# Minibinder design review: the HTH DNA binding domain-containing protein from Haladaptatus

Target sequence: MKYVRLTLRHPPELRNPMRSFIMEHDAMERAELLNWNLSHADRDYVLFRIVGDTEAYEDAIEGEPLILAYELTPLSDASFYAYIEHAKRDVDDEFRTAFEGTSILVVPPITYTSDGAMRMELVGKAKDMNVVLEGLDSDIDMAVEQIGEYDTPQTRLWSELTERQQEALGIAVEVGYYDVPRESGVEAVAEELDCAASTASTHLRNAESKIVRELVYNT

Starting binder sequence: GEAAYEAGMGLIREQHRKLRNGEVTPTQAIQRVKDMVRANVRSLKQLQELNKAFAQMMLSHDISDELYDQANDLIALMNRQIEALR

Co-folded model of the target and the binder:
């Protein structure tokens, strides 16, 4: 299946006010739309992870009439989840309509950055991809960043490891073999893997070789 | 300018037709589009249209990962020019 990464830049009159807030407030870095449910007639349900000041965001969202309800959940010092019930907007329908009747899926997240970029990844059939690219190209500044077949480097690399190599790596992480300073030796991995220490060492060494070579030679 | 842009879009449409008909290889098409992009000065909007048209051409064909790497190098070239004009 085909893969496209693209960047969109909406003119100011088409932007959601909360997206404009991300762009304009010094305390905000980005918003990542993780998932959505658009099936309800009255409102849209969306989940964001937001990198920025939680209090500044909450102050802005409370003043926004298009936000019907929200719940913010702290994640770290500079990030939080925002679960939002959003009023429907006619302007948002043109974006949704570009995907209707196609095989194209958005691979979350859709990322909104403080410089005004909206970045997304699309997957699907070639003919439908071209339909979506034409549909998104109305009054929106669009740039295709990358094309290909849908294949993630992490998924591909992980699948090249044997089942025992995968298991050995998982155990090694869990017992602290890869910690600095190291919390355990290969003997602890071997015990959990139910094999000789030399066998566990071989699994780890072979897995490490595949990972390191991929990082060094295929960059 | 406008004449260079129309020639560029015409080139991409011609290469797309030739790829469909087997008259050119994907490598030949990529190189011809790359040479055209390097030779011409364009506006932001024109580069964005060429970027989209090239991507659509390459997506319409089953090509190897190596050929996707070559296509994405050209896409990166166009995007660097796009960013320089912003």
């Amino acid at each position: 299946m085909k893969y496209v990464r693209l960047t969109l830049r909406h003119p100011p009159e088409l932007r959601n006010p909360m997206r404009s807030f991300i762009m304009e407030h010094d305390a905000m870095e980005r918003a990542e739309l993780l998932n959505w449910n658009l099936s309800h007639a009255d409102r849209d349900y969306v989940l964001f992870r937001i990198v920025g000041d939680t209090e500044a965001y909450e102050d802005a969202i409370e003043g926004e009439p298009l936000i019907l309800a929200y719940e913010l959940t702290p994640l770290s010092d500079a990030s939080f989840y925002a679960y939002i019930e959003h009023a429907k907007r006619d302007v948002d329908d043109e974006f949704r309509t570009a995907f209707e009747g196609t095989s194209i899926l958005v691979v979350p997240p859709i990322t909104y950055t403080s410089d005004g970029a909206m970045r997304m990844e699309l997957v699907g059939k070639a003919k439908d991809m071209n339909v979506v690219l034409e549909g998104l190209d109305s009054d929106i500044d669009m740039a295709v960043e990358q094309i290909g077949e849908y294949d993630t480097p992490q998924t591909r690399l992980w699948s090249e490891l044997t089942e025992r190599q995968q298991e050995a790596l998982g155990i090694a992480v869990e017992v602290g073999y890869y910690d600095v300073p190291r919390e355990s030796g290969v003997e602890a991995v071997a015990e959990e893997l139910d094999c000789a220490a030399s066998t566990a060492s071989t699994h780890l060494r072979n897995a490490e070789s595949k990972i390191v070579r991929e990082l060094v030679y295929n960059t | 300018g406008e004449a260079a842009y129309e020639a560029g879009m015409g080139l991409i449409r011609e290469q797309h037709r030739k790829l469909r008909n087997g008259e050119v290889t994907p490598t030949q098409a990529i190189q011809r589009v790359k040479d055209m992009v390097r030779a011409n000065v364009r506006s932001l909007k024109q580069l964005q249209e060429l970027n989209k048209a090239f991507a659509q051409m390459m997506l319409s064909h089953d090509i190897s990962d190596e050929l996707y790497d070559q296509a994405n190098d050209l896409i990166a070239l166009m995007n660097r020019q796009i960013e320089a004009l912003r």

The structures and binding effects described here, however plausible, were computed rather than measured.

## Helices 3 and 4 along the target's strand

K52R, in binder helix 3, was expected to leave binding about as it was in the starting design, which served as the first reference. The lysine had rested against target L133 and M142 and formed a salt bridge with target E134. Arginine kept the packing but lost the bridge, while binder Q56 gained contact with target L133. These small changes may have offset each other, and the lysine was retained.

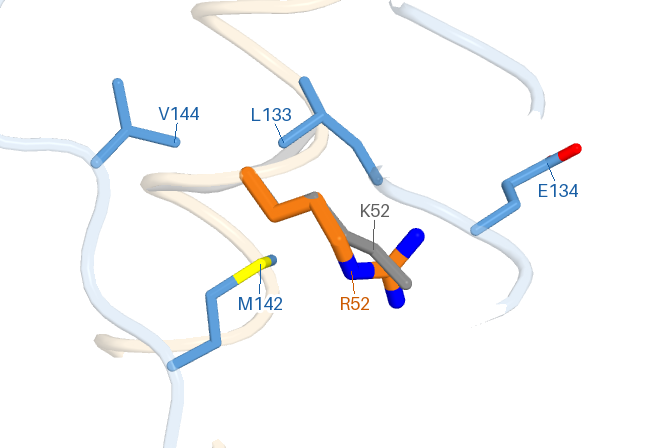
K52R near target L133, E134, M142 and V144, with the old binder superimposed on the new pose, the old side chain in gray, the new one in orange and target residues in blue. Here and below, any dashes link polar atoms that lie close in one sampled model; a bond that most other predictions lack is treated as absent in the text.

N72V, in binder helix 4, was likely detrimental to binding relative to the reference. The asparagine had lain against target Q146 and I147 and hydrogen-bonded to the backbone of I147. Valine, whose side chain cannot form hydrogen bonds, touched only Q146, and binder Q56 also lost its bond to the backbone of target N130. An amide that pairs with the exposed strand backbone probably suited this site better, so N72 stayed.

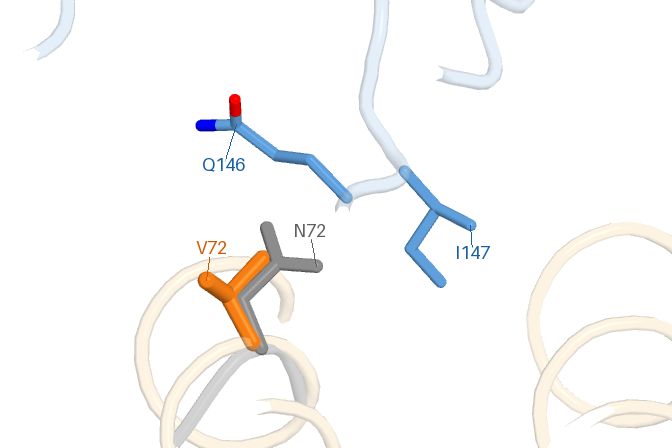
N72V beside target Q146 and I147.

Introducing N79K, farther along helix 4, was predicted to leave binding essentially intact. The asparagine had made hydrogen bonds to target E145 and the backbone of target V144. Lysine instead lay along E145 and formed a salt bridge with it. The charge pair plausibly made up for the lost bonds without adding more, and the mutation was not carried forward.

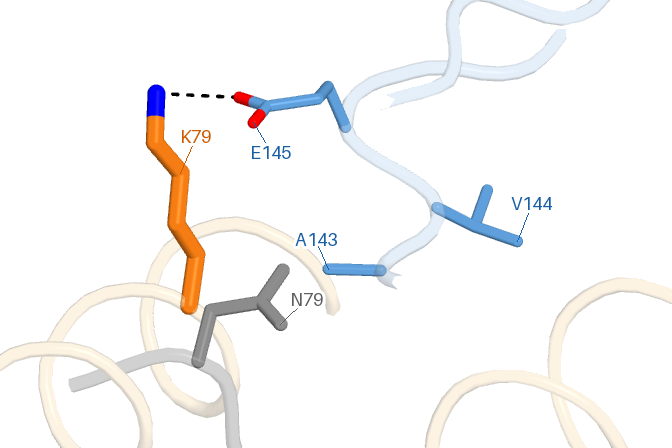
N79K with target A143, V144 and E145.

## The strand from target D141 to V144

After Q48L, in binder helix 3, the predicted affinity for the target was higher. Glutamine had offered a hydrogen bond to target D141, whereas leucine packed against both D141 and target A143. Covering the small, nonpolar alanine may have been worth more than a hydrogen bond for which water could compete. This mutant became the reference.

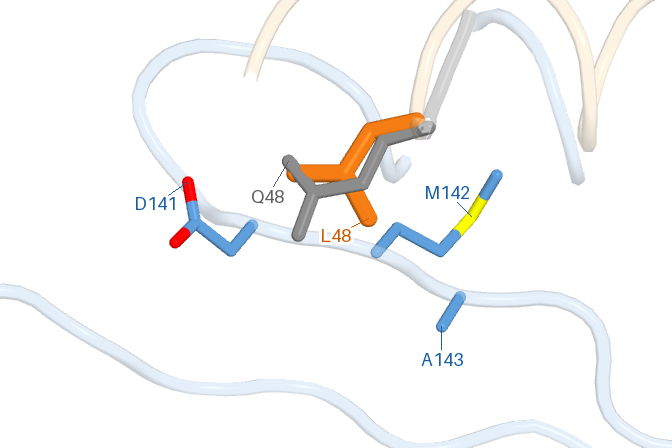
Q48L beside target D141, M142 and A143.

R86Y, at the binder's C terminus, was expected to make little difference to binding. Arginine had formed a salt bridge with target D141, but had also pressed against the similarly charged target R9. Tyrosine touched both residues and hydrogen-bonded to D141, so an attraction and a repulsion disappeared together, perhaps cancelling out. Elsewhere, binder N79 lost its hydrogen bond to target E145, and binder E83 came near that same negative charge. R86 was kept.

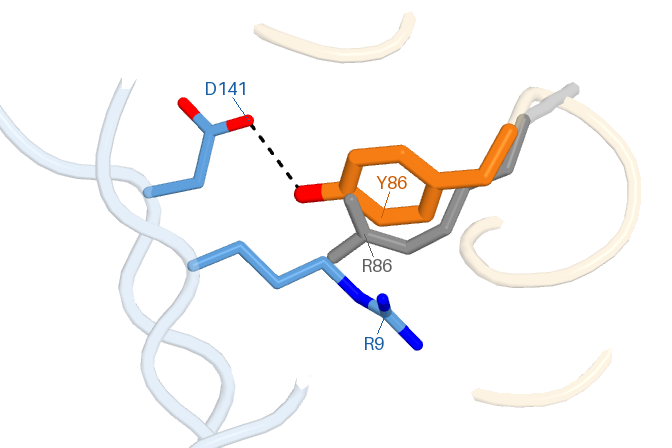
R86Y with target R9 and D141.

N51W, in helix 3, was likely to be severely detrimental to binding compared with the reference. The asparagine had sat against target V144 and hydrogen-bonded to its backbone. With tryptophan, the binder could not be placed reliably on the target, leaving no new contacts to interpret. A reasonable inference is that the bulky ring neither fitted so close to the strand nor replaced the amide's bond. The mutation was dropped.

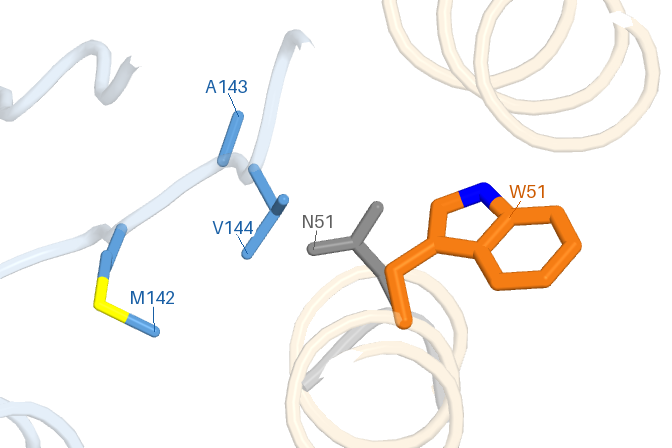
N51W with target M142, A143 and V144.

## The target's helix and the adjoining strand

Introducing K52R, this time alongside L48, was predicted to leave binding much the same. In this reference, the lysine formed salt bridges with target E134 and D137 and lay against D137 and target M142. Arginine kept the D137 and M142 contacts and reached target L133, but gave up the E134 bridge, while the backbone of binder Q56 lost a hydrogen bond to target N130. Either long, positive side chain seemed to suit this partly acidic, partly nonpolar patch, and K52 remained.

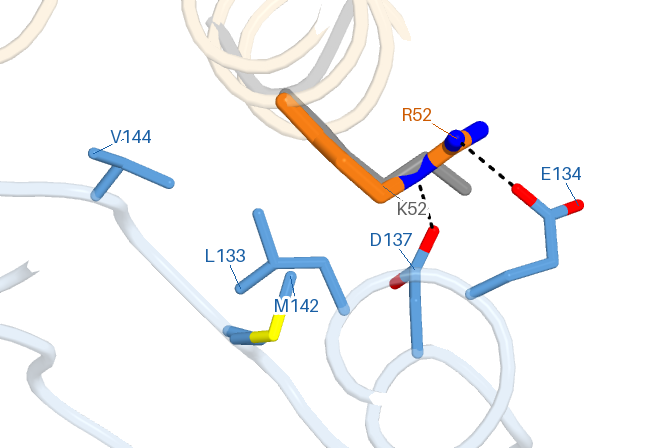
K52R among target L133, E134, D137, M142 and V144.

After I75S, in helix 4, the computed affinity was lower. Isoleucine had covered target V144, E145 and I147, whereas serine only grazed V144 and E145. Binder N79 also lost its hydrogen bond to target E145. The small polar side chain probably left the strand's hydrophobic residues poorly covered, and the isoleucine was retained.

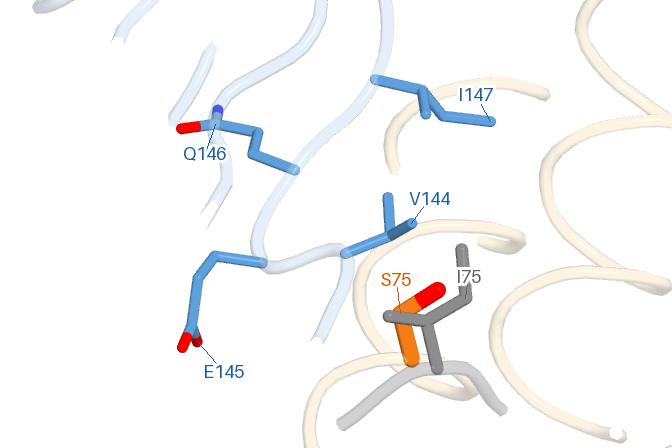
I75S opposite target V144, E145, Q146 and I147.

Q56L, in helix 3, was expected to leave binding roughly unchanged. Glutamine had rested on N130 in the target's helix, with hydrogen bonds to that residue and to target E134. Leucine exchanged those bonds for packing against target M129, N130 and L133, and binder S60 lost its own bond to N130. The added nonpolar contact apparently balanced the polar losses, and the reference stood.

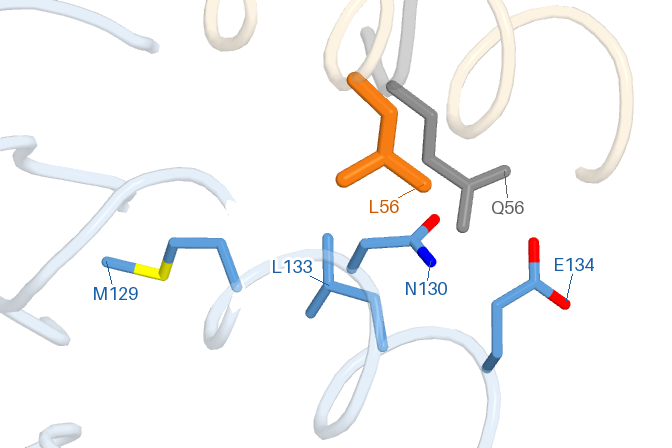
Q56L near target M129, N130, L133 and E134.

L48M was likely harmful to binding relative to the reference. Leucine had contacted target D141 and A143, but methionine touched only D141, and the salt bridge from binder R86 to D141 was lost as well. This supported the idea that covering A143 mattered, and suggested that branched leucine did so better than a flexible chain of similar size. L48 was kept.

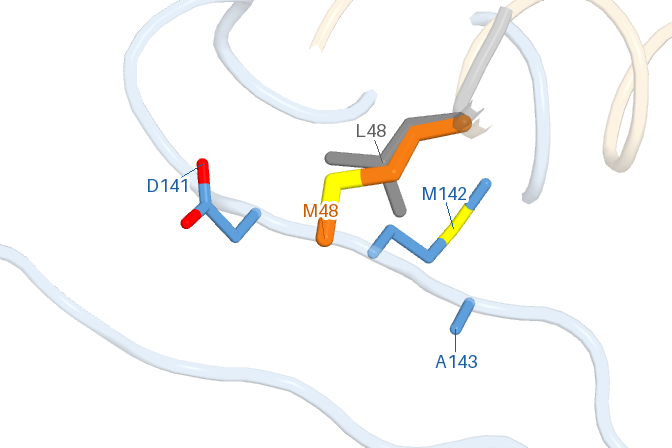
L48M beside target D141, M142 and A143.

## The binder's loops

Introducing D62Y, in the loop between helices 3 and 4, was predicted to leave binding largely intact. Aspartate had formed a salt bridge with target K2 while sitting near the negative charge of target E149. Tyrosine made no lasting contact with the target. Losing the attraction along with the repulsion may explain why so little changed, and the mutation was not adopted.

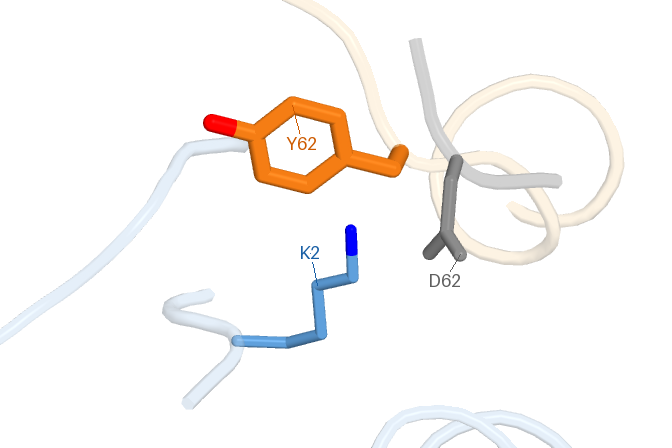
D62Y with target K2.

After R42F, in the loop preceding helix 3, the modelled affinity was higher. Neither arginine nor phenylalanine touched the target consistently, so the contacts did not explain the gain. An effect on the loop's shape or on the binder's overall charge was possible but unproven. The mutant, carrying both R42F and Q48L, became the reference.

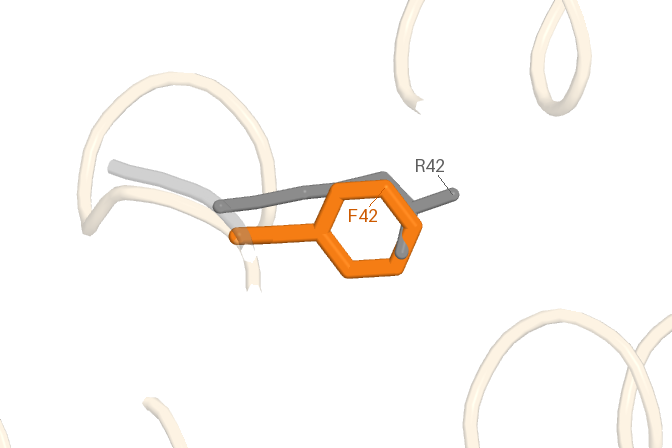
R42F, with no target residue near enough to be drawn.

## Polar contacts at target N130, E134 and E145

Q56M was expected to leave binding about level with the new reference. Methionine gave up the glutamine side chain's hydrogen bonds to target E134 and the backbone of target N130. It lay instead across target N130, L133 and E134, and its own backbone bonded to N130. Binder K52 meanwhile lost its salt bridge with E134. As with leucine, broader packing seemed to compensate for polar contacts, and Q56 stayed.

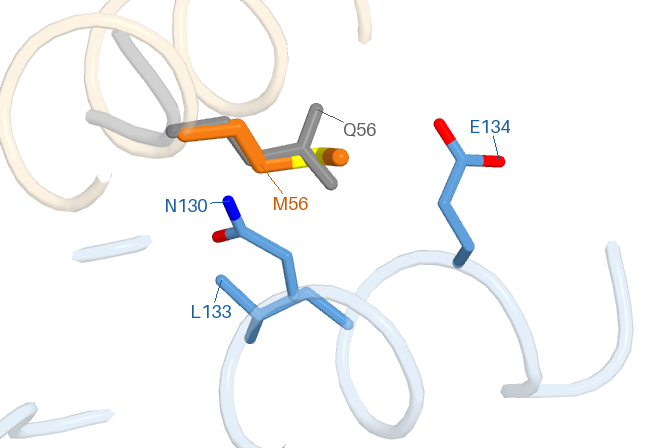
Q56M near target N130, L133 and E134.

Q56N was likely neutral for binding relative to the reference. The shorter amide still touched target N130 and hydrogen-bonded to target E134, although it no longer bonded to the N130 backbone. Binder K52 gained packing against E134. The backbone bond therefore appeared dispensable, but with no predicted gain the mutation was set aside.

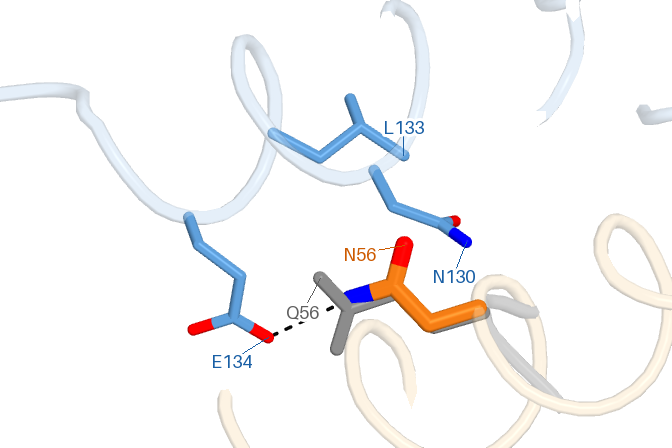
Q56N near target N130, L133 and E134.

Introducing N79V, in helix 4, was predicted to leave binding about where it was. Valine lost the asparagine's hydrogen bonds to target E145 and the backbone of target V144 and simply rested against E145, while binder E83 came close to that like charge. Together with N79K, this suggested that the bonds at position 79 either contributed little or were readily replaced by other contact with E145. The reference was unchanged.

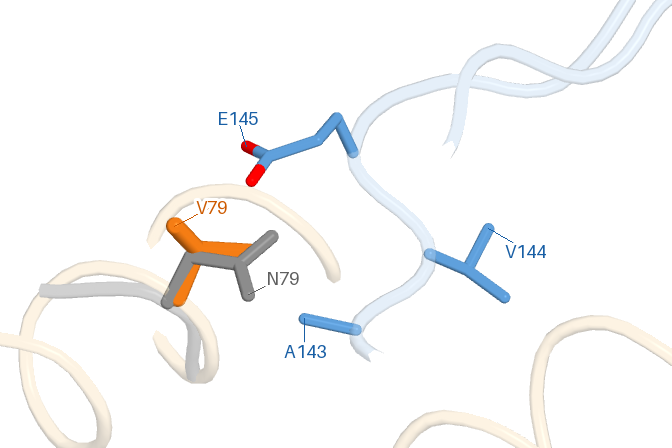
N79V with target A143, V144 and E145.

## The interface as a whole

The best design carried R42F and Q48L. It was predicted to bind far better than the starting design, and its interface was modelled with confidence.

Final binder sequence: GEAAYEAGMGLIREQHRKLRNGEVTPTQAIQRVKDMVRANVFSLKQLLELNKAFAQMMLSHDISDELYDQANDLIALMNRQIEALR

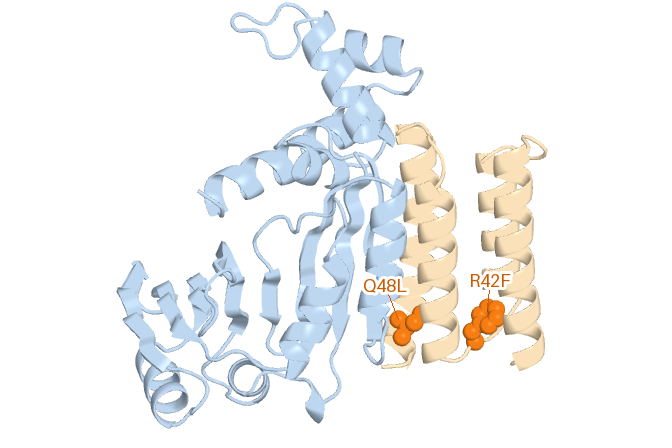
The final complex, with the target in pale blue, the binder in pale orange and the side chains changed by R42F and Q48L as orange spheres.

The predictions favored a binder that covered the target's strand from D141 to E149 with nonpolar side chains while bonding to its backbone through small amides. Binder N51 and N72 supplied such bonds, to target V144 and I147 respectively, and binder I75 covered those same hydrophobic residues. At binder position 48, leucine reaching target A143 was preferred to glutamine or methionine. Binder A55, M58, L59 and Y68 added packing in the model, but were never varied. Away from the contact surface, phenylalanine was favored over arginine at binder position 42 for reasons that remained unclear.

Other binder positions were more permissive. Position 52 accepted lysine or arginine, position 56 accepted either amide as well as leucine or methionine, and position 79 accepted asparagine, lysine or valine. Tyrosine made little predicted difference at 62 or 86. The changes to avoid, according to the predictions, all faced the target's strand: a bulky ring at 51 above all, along with valine in place of the amide at 72, a small polar residue at 75, and methionine in place of leucine at 48.